# Nanobody substitutions at an arginine-bearing surface of PqqD

An arginine near the end of PqqD, the bacterial peptide chaperone of pyrroloquinoline quinone biosynthesis, projects from a helix toward a run of acidic residues in this nanobody's CDR3. All structures and binding effects described here are computed, not measured.

Target sequence: MTTPHATPQAIPRLRRGVRCAYDRTRDTDVVLFPEGVLLLNPTASAVLDACDGATSIAAITHTLATEFHGVQATDILDLLTRLAARRVVDLD

Starting nanobody: EVQLVESGGGLVQPGGSLTLSCAASGFTVSSKDMAWYRQAPGKKRELVAGIWIGGGTLYMDSVKGRFTISRDNAKNSVYLQMNSLRAEDTAVYYCATNVRRSIGITEEDEFDLWGQGTLVTVSS

Computed backbone of the complex, before any changes:
């Protein structure tokens, strides 16, 4: 079984039934999806906020590299591949 | 060679305090998300606290206000200050990170490097 592999040209979006929220008890962003809840670090949260179905991974990467020190394109591709495998995002 | 080594565990009275240390080798702690997990007897391993690359912190509800995670870049170490300890805090405490990835989520299977653990026992 193969999972989707993110490419810079892909345009990610949150899957149906997935939403981002802020957990005030833990003071962190989370993503809610049918299988459960994932706690997000600030960089992962920013990536998911940008998954609007209209912005390529290349463009997301460019924007986040100006906001977060040490963020590389390969890190964002890997994150989105893992989130697609968890059924959190769709990649086009 | 990359590794994490926990220390500072021991026996402590309820209401007492301990400081756990996690010394990193082969990578810089400030370049990674770091987390403390714990596993009590007969229980699944659970997240306790995290500290993100940018310095933000996360605490599970059961420890918020009592535990503090911190980082000392000069010593390349992460600490867990545990105050107001309770019997239910008894567990083996592990520090963890992901050396192969810079961006992660806080699921246990996202961490690829774990220390050996240090035992904390809170007994009345």
């Amino acid at each position: 079984m193969t999972t989707p592999h993110a490419t810079p040209q892909a345009i990610p979006r949150l899957r149906r039934g997935v939403r981002c929220a802020y957990d005030r008890t833990r003071d962190t962003d989370v993503v809610l999806f049918p299988e459960g809840v994932l706690l997000l670090n600030p960089t992962a949260s920013a990536v998911l906020d940008a998954c609007d179905g209209a912005t390529s991974i290349a463009a997301i990467t460019h924007t986040l590299a100006t906001e977060f020190h040490g963020v590389q394109a390969t890190d964002i591709l890997d994150l989105l591949t893992r989130l697609a495998a968890r059924r959190v995002v769709d990649l086009d | 060679e990359v590794q994490l080594v926990e220390s500072g565990g021991g026996l402590v009275q309820p209401g007492g305090s301990l400081t756990l240390s996690c010394a990193a080798s082969g990578f810089t702690v400030s370049s990674k998300d770091m987390a403390w997990y714990r596993q009590a007897p007969g229980k699944k391993r659970e997240l306790v606290a995290g500290i993100w690359i940018g310095g933000g912190t996360l605490y599970m509800d059961s420890v918020k206000g009592r535990f503090t995670i911190s980082r000392d870049n000069a010593k390349n170490s992460v600490y867990l200050q545990m105050n107001s300890l309770r019997a239910e805090d008894t567990a083996v405490y592990y520090c963890a990170t992901n050396v192969r990835r810079s961006i992660g989520i806080t699921e246990e299977d996202e961490f690829d490097l774990w220390g050996q653990g240090t035992l904390v026992t809170v007994s009345s």

Numbering is sequential along each chain and follows no antibody scheme. The arginine is target R86, which shares its helix with D75, D78 and R82. CDR3 spans this helix and the target strand around L39. CDR1 and CDR2 sit near target N41, and the framework meets the target loop around T25.

## The N41 loop and adjoining strand

D33L replaces a CDR1 aspartate that hydrogen bonds to target N41. The variant ranks worse than the starting design and is dropped. It yields no reliable bound structure, so the loss of the polar contact is only a plausible explanation.

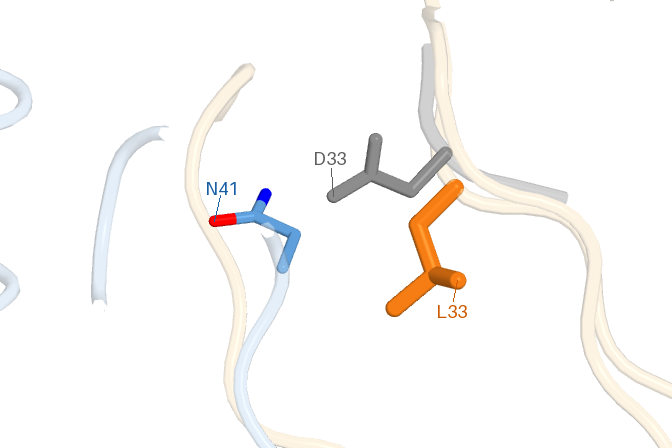
D33L is shown beside target N41, with the old side chain in gray, the new one in orange and the target in blue. Dashes in these pictures mark polar contacts in a single prediction; the text goes by what most predictions agree on, which may be fewer bonds.

In CDR3, T106 lies against target L39 and shares a backbone hydrogen bond with it. With T106Y, predicted binding is stronger, and this becomes the best design so far. Tyrosine keeps the same contacts, while binder R101 stops packing against target D78. The ring may cover the strand more fully, though the contacts alone do not explain the gain.

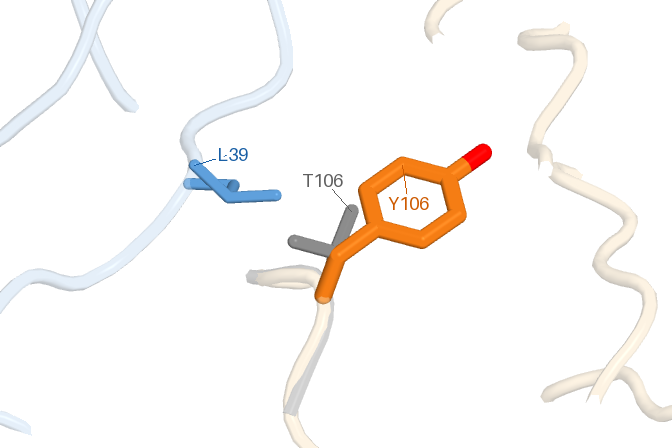
T106Y is shown beside target L39.

Y106W enlarges the ring that now rests on target L39. The ranking is about the same, so tyrosine stays. Tryptophan keeps the backbone bond and also reaches target L40, but binder W52 loses contact with target L40 and N41. These changes may offset each other.

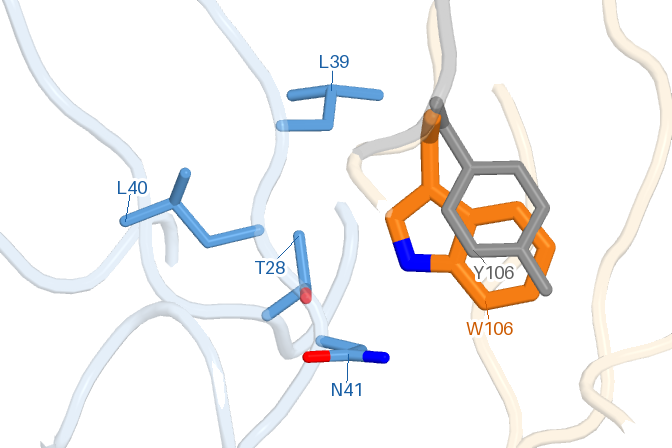
Y106W appears with target T28, L39, L40 and N41.

## CDR3 along the helices

E110D shortens a CDR3 side chain that leans on target R82 and forms salt bridges with R82 and R86. The substitution is computed to be unfavorable. Aspartate retains only the bridge to R82, and binder I105 also loses contact with R86. The charge is unchanged, which suggests that glutamate's length is needed to span the arginines.

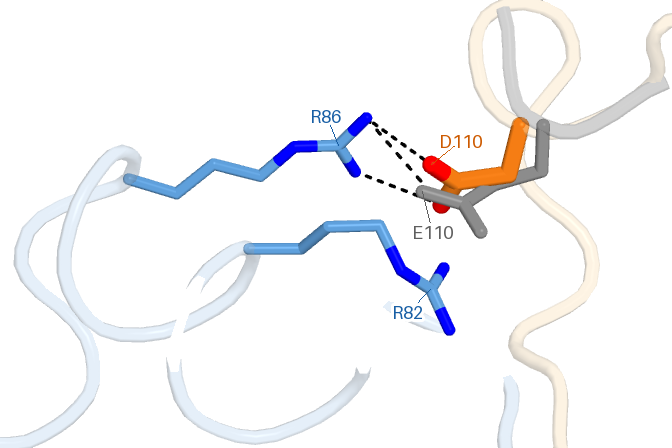
E110D is shown with target R82 and R86.

G104P puts proline in place of a CDR3 glycine that only grazes target N41 and A44. It is expected to enhance affinity and is carried forward with Y106. Proline makes just as little contact, but binder S102 now packs against target D75, and binder E107 gains a salt bridge to target R86. Proline restricts the backbone and may hold the loop in a shape that suits its neighbors.

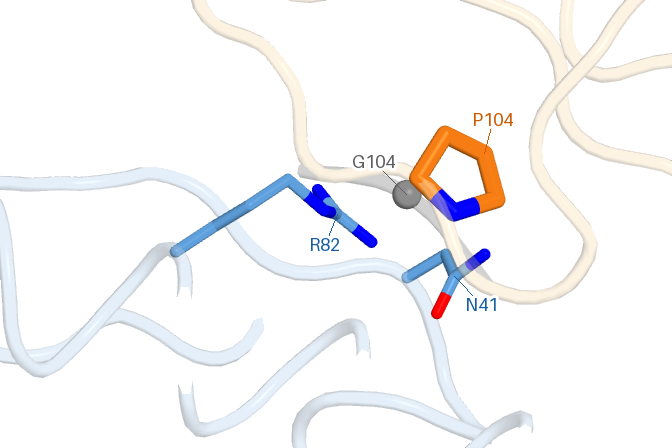
G104P appears near target N41 and R82.

D109T removes the charge from a CDR3 residue that forms a salt bridge with target R86. Predicted binding is weaker, and D109 stays. Threonine still hydrogen bonds to R86, but a neutral hydroxyl probably attracts the arginine less than a carboxylate does.

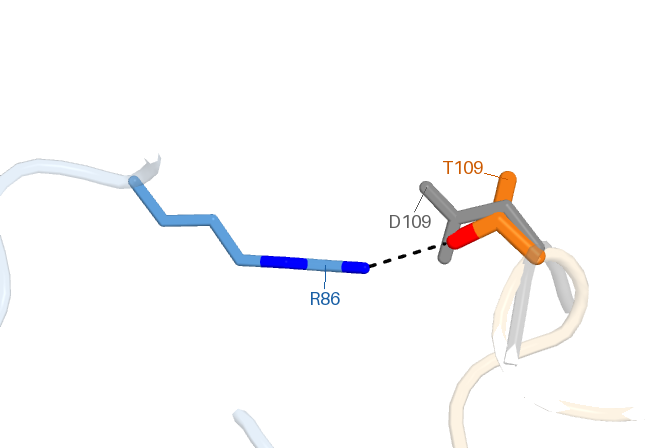
D109T is shown beside target R86.

I103 of CDR3 nestles among target T43, A44, D75, I76 and L79, with its backbone hydrogen bonded to R82. Its isomeric substitution, I103L, ranks far worse than the best design so far. Leucine keeps these contacts except for A44, and binder E107 loses its bridge to target R86. The pocket appears sensitive to where the side chain branches, since size and hydrophobicity hardly change.

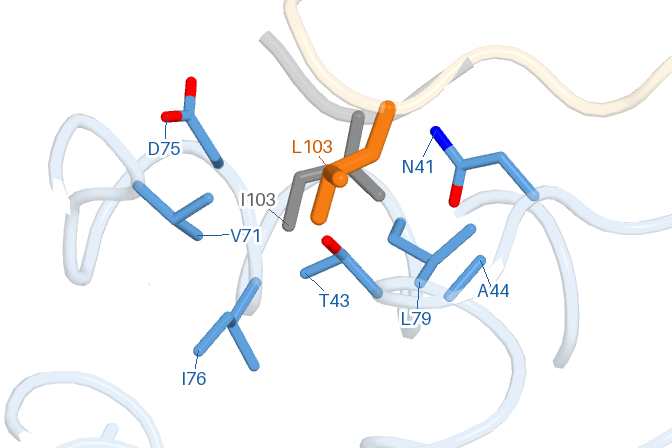
I103L is shown among target T43, A44, D75, I76 and L79.

S102N alters the adjacent CDR3 serine, which touches target D75 and hydrogen bonds to it. Predicted binding is essentially unchanged, and serine is retained. Asparagine makes the same contacts, although the bridge from binder E107 to target R86 disappears. Either small hydrogen bond donor seems to serve D75.

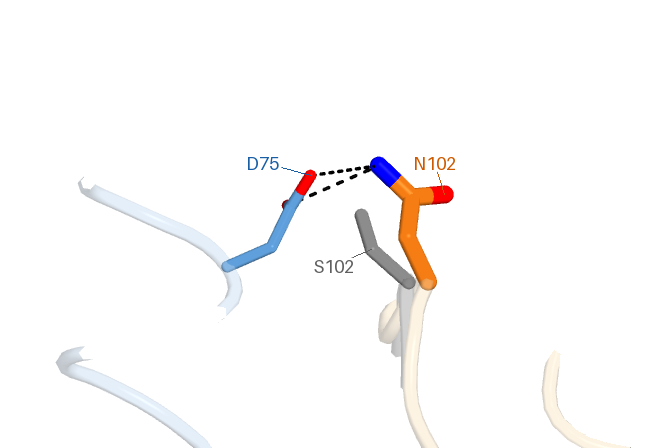
S102N appears beside target D75.

E107W places an aromatic ring where a CDR3 glutamate packs against target L38 and R86 and pairs with the arginine's charge. It is expected to reduce affinity greatly. The complex cannot be modelled with confidence, so the new contacts are unknown. Lost charge and added bulk could both contribute.

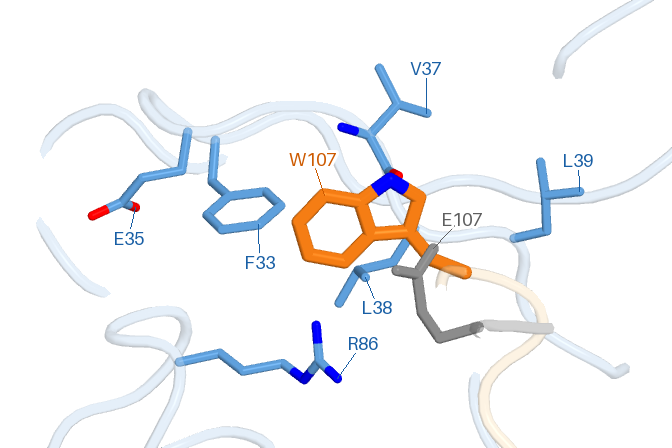
E107W is shown with target F33, E35, V37, L38, L39 and R86.

## Around target N41 to A44

In CDR2, W52D exchanges a tryptophan, which at this stage rests on target T28 and P42, for a small acid. Predicted binding is much stronger, and D52 joins P104 and Y106 in the best design so far. Aspartate touches only P42, while binder Y106 gains contact with target L40 and N41. Removing the bulky ring may let the tyrosine settle against the target, though a role for the new charge cannot be excluded.

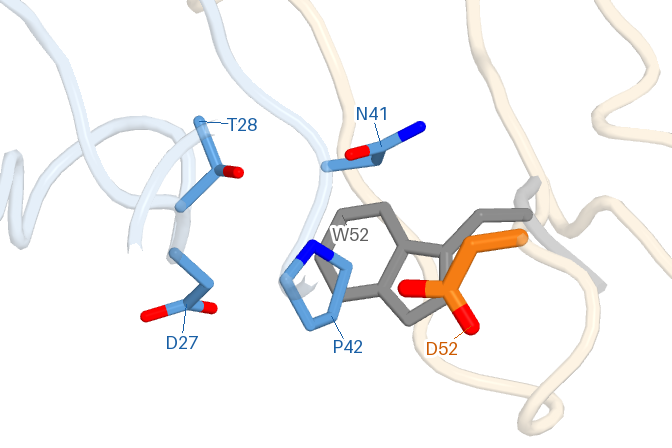
W52D appears with target D27, T28, N41 and P42.

I103L is now tested with D52 present, where isoleucine still contacts target T43, A44, D75, I76 and L79. The substitution is computed to be strongly unfavorable. Leucine loses A44 and I76, and binder K64 and E107 give up some contacts too. New hydrogen bonds from binder D52 to target T43 apparently cannot make up for a poorer fit in the pocket.

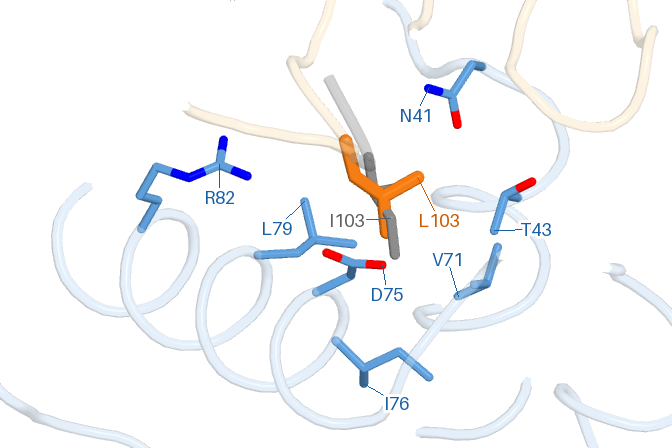
I103L is shown among target T43, D75, I76, L79 and R82.

D33R reverses the charge of the CDR1 aspartate that touches and hydrogen bonds to target N41. This variant ranks far worse. Arginine still touches N41 but makes no hydrogen bond. Binder K64 also loses its bond to the backbone of target R24, and binder R101 its bridge to target D78. Together with D33L, this suggests that the position needs a compact hydrogen bond acceptor.

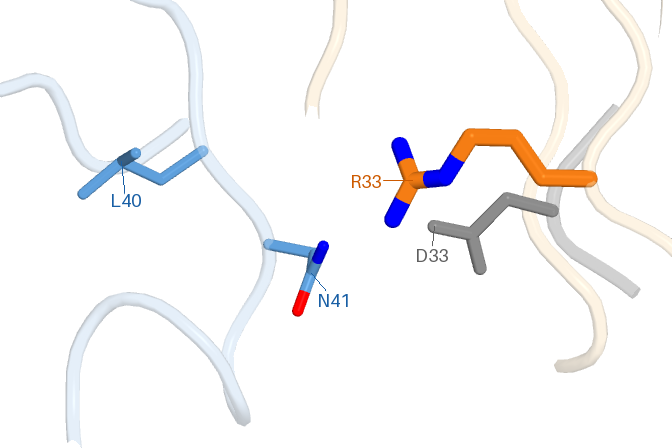
D33R appears beside target L40 and N41.

## The charged helix face and neighboring pocket

R101 in CDR3 forms a salt bridge with target D78 while lying against the like-charged R82. R101E is expected to reduce affinity, so arginine stays. Glutamate merely brushes target D75 and does not pair with R82, and binder S102 loses its hold on D75. Repulsion from D75 and D78 may outweigh any relief near R82.

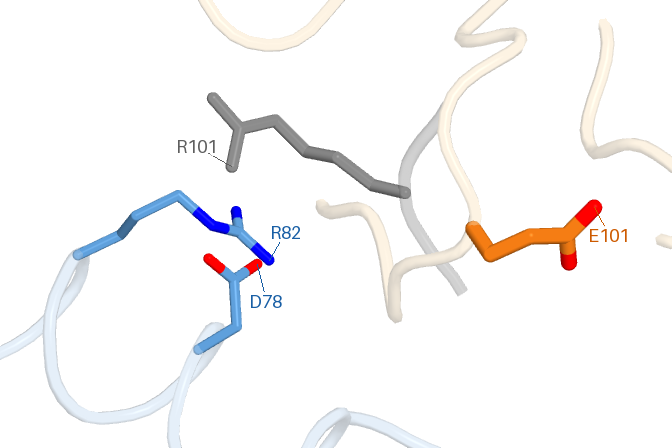
R101E is shown with target D78 and R82.

E110Q keeps the length but removes the charge of the glutamate bridging target R82 and R86. Predicted binding is much weaker. There is no trustworthy structure to inspect, but an amide cannot form salt bridges, which is the likely cost.

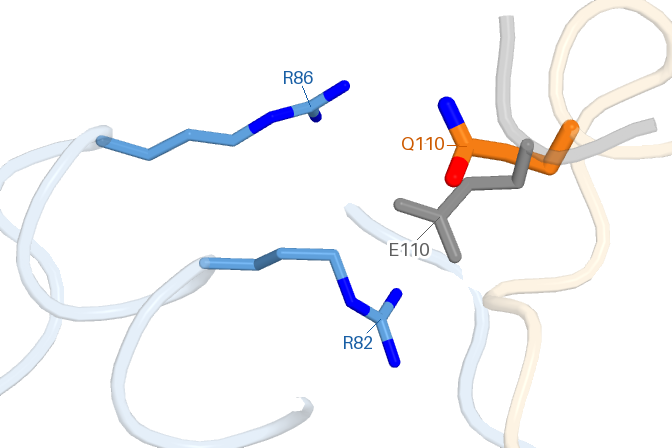
E110Q appears with target R82 and R86.

I103H brings a polar ring into the pocket where isoleucine meets target T43, A44, D75, I76 and L79. It ranks far worse than the best design so far. Histidine touches only T43 and D75, and the backbone bond to target R82 is gone. As with leucine, shape probably matters, here with an added cost for burying polar atoms.

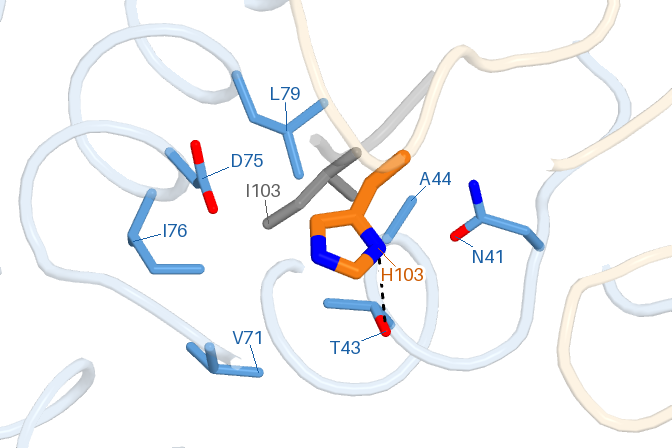
I103H is shown among target T43, A44, D75, I76 and L79.

E107K swaps in lysine for the glutamate that lies on target L38 and pairs with R86. The change is computed to be highly unfavorable. Lysine preserves the packing but sets a positive charge beside R86, and binder K64 no longer packs against target T25. Repulsion is a likely factor, since S102N loses the same bridge with little effect.

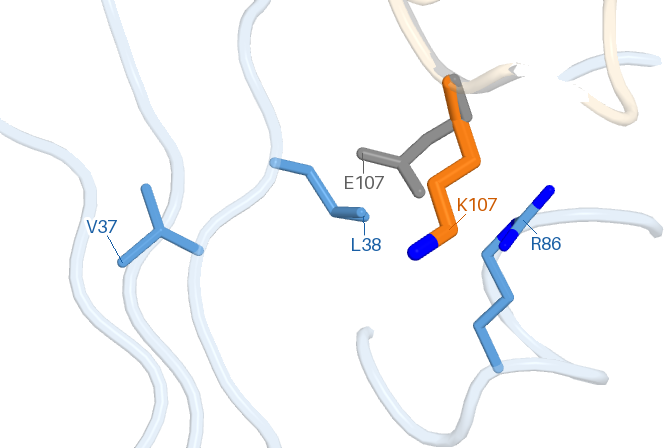
E107K appears with target V37, L38 and R86.

E110W substitutes a large aromatic for the acid paired with target R82 and R86. A large drop in affinity is expected. Tryptophan packs against target L79 and R82 without salt bridges, and binder R101 loses contact with target D78 and R82. Binder S102, P104 and E107 gain contacts, but these seem unable to replace an acid that reaches both arginines.

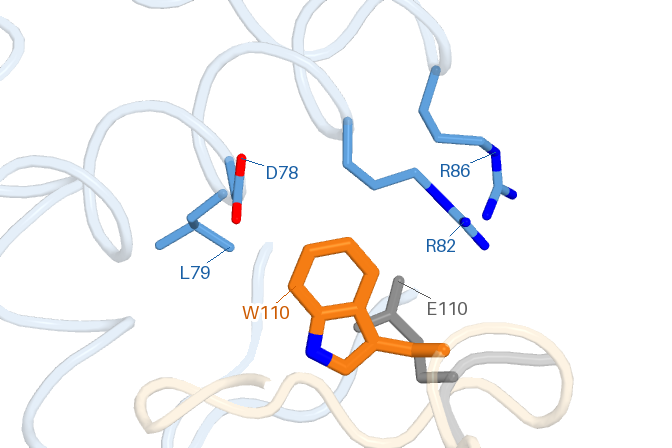
E110W is shown with target D78, L79, R82 and R86.

P104L replaces the CDR3 proline, whose backbone now hydrogen bonds to target N41. The variant ranks far worse, and proline is kept. Leucine preserves that bond, but K64 in the binder framework loses its bonds to the backbone of target R24 and T25. Local contacts do not explain the result, although proline's advantage over both glycine and leucine is consistent with a role in loop shape.

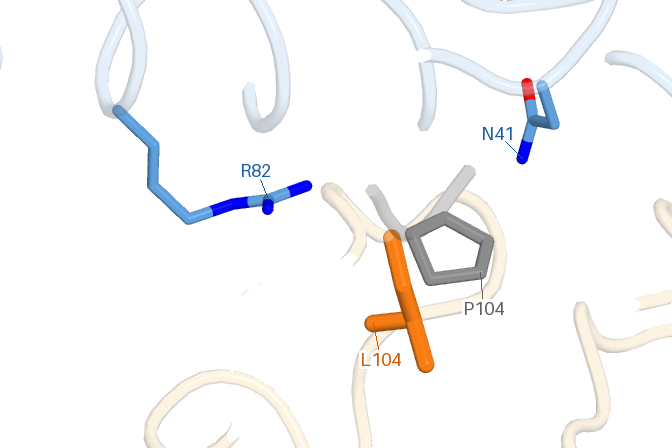
P104L appears near target N41 and R82.

## The interface as a whole

The best design overall carries W52D, G104P and T106Y. It ranks far better than the start, and its interface is predicted with confidence.

Final nanobody: EVQLVESGGGLVQPGGSLTLSCAASGFTVSSKDMAWYRQAPGKKRELVAGIDIGGGTLYMDSVKGRFTISRDNAKNSVYLQMNSLRAEDTAVYYCATNVRRSIPIYEEDEFDLWGQGTLVTVSS

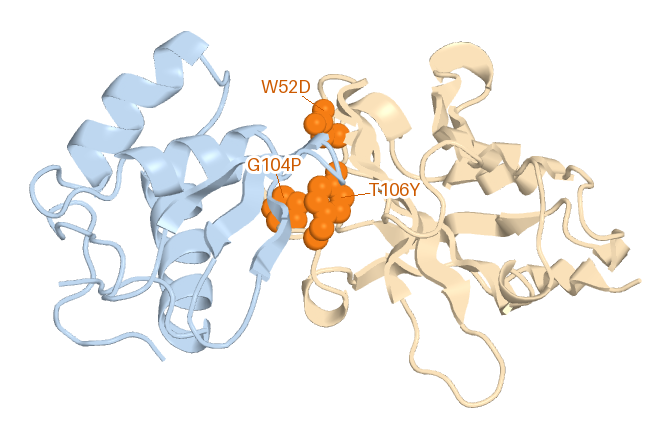
The final complex shows the target in pale blue and the binder in pale orange, with the side chains from W52D, G104P and T106Y as orange spheres.

The predictions favor a binder whose CDR3 fills the pocket between the target's helices and matches the charges alongside it. Isoleucine at 103 suits the pocket, and acids at 107, 109 and 110 face target R86, with glutamate's length at 110 spanning both R82 and R86. The acidic part of that helix prefers arginine at binder position 101 and a small donor, serine or asparagine, at 102.

Near target L39 and N41, the predictions favor proline at binder position 104, tyrosine or tryptophan at 106, and aspartate at 33 and 52. Binder L58, M60, D61, K64 and I105 also contact the target, but their preferences are untested. For stronger predicted binding, avoid leucine or histidine at 103, leucine at 104, tryptophan at 52, an acid at 101, loss of the acceptor at 33, and neutral or positive replacements for the acids facing the target's arginines.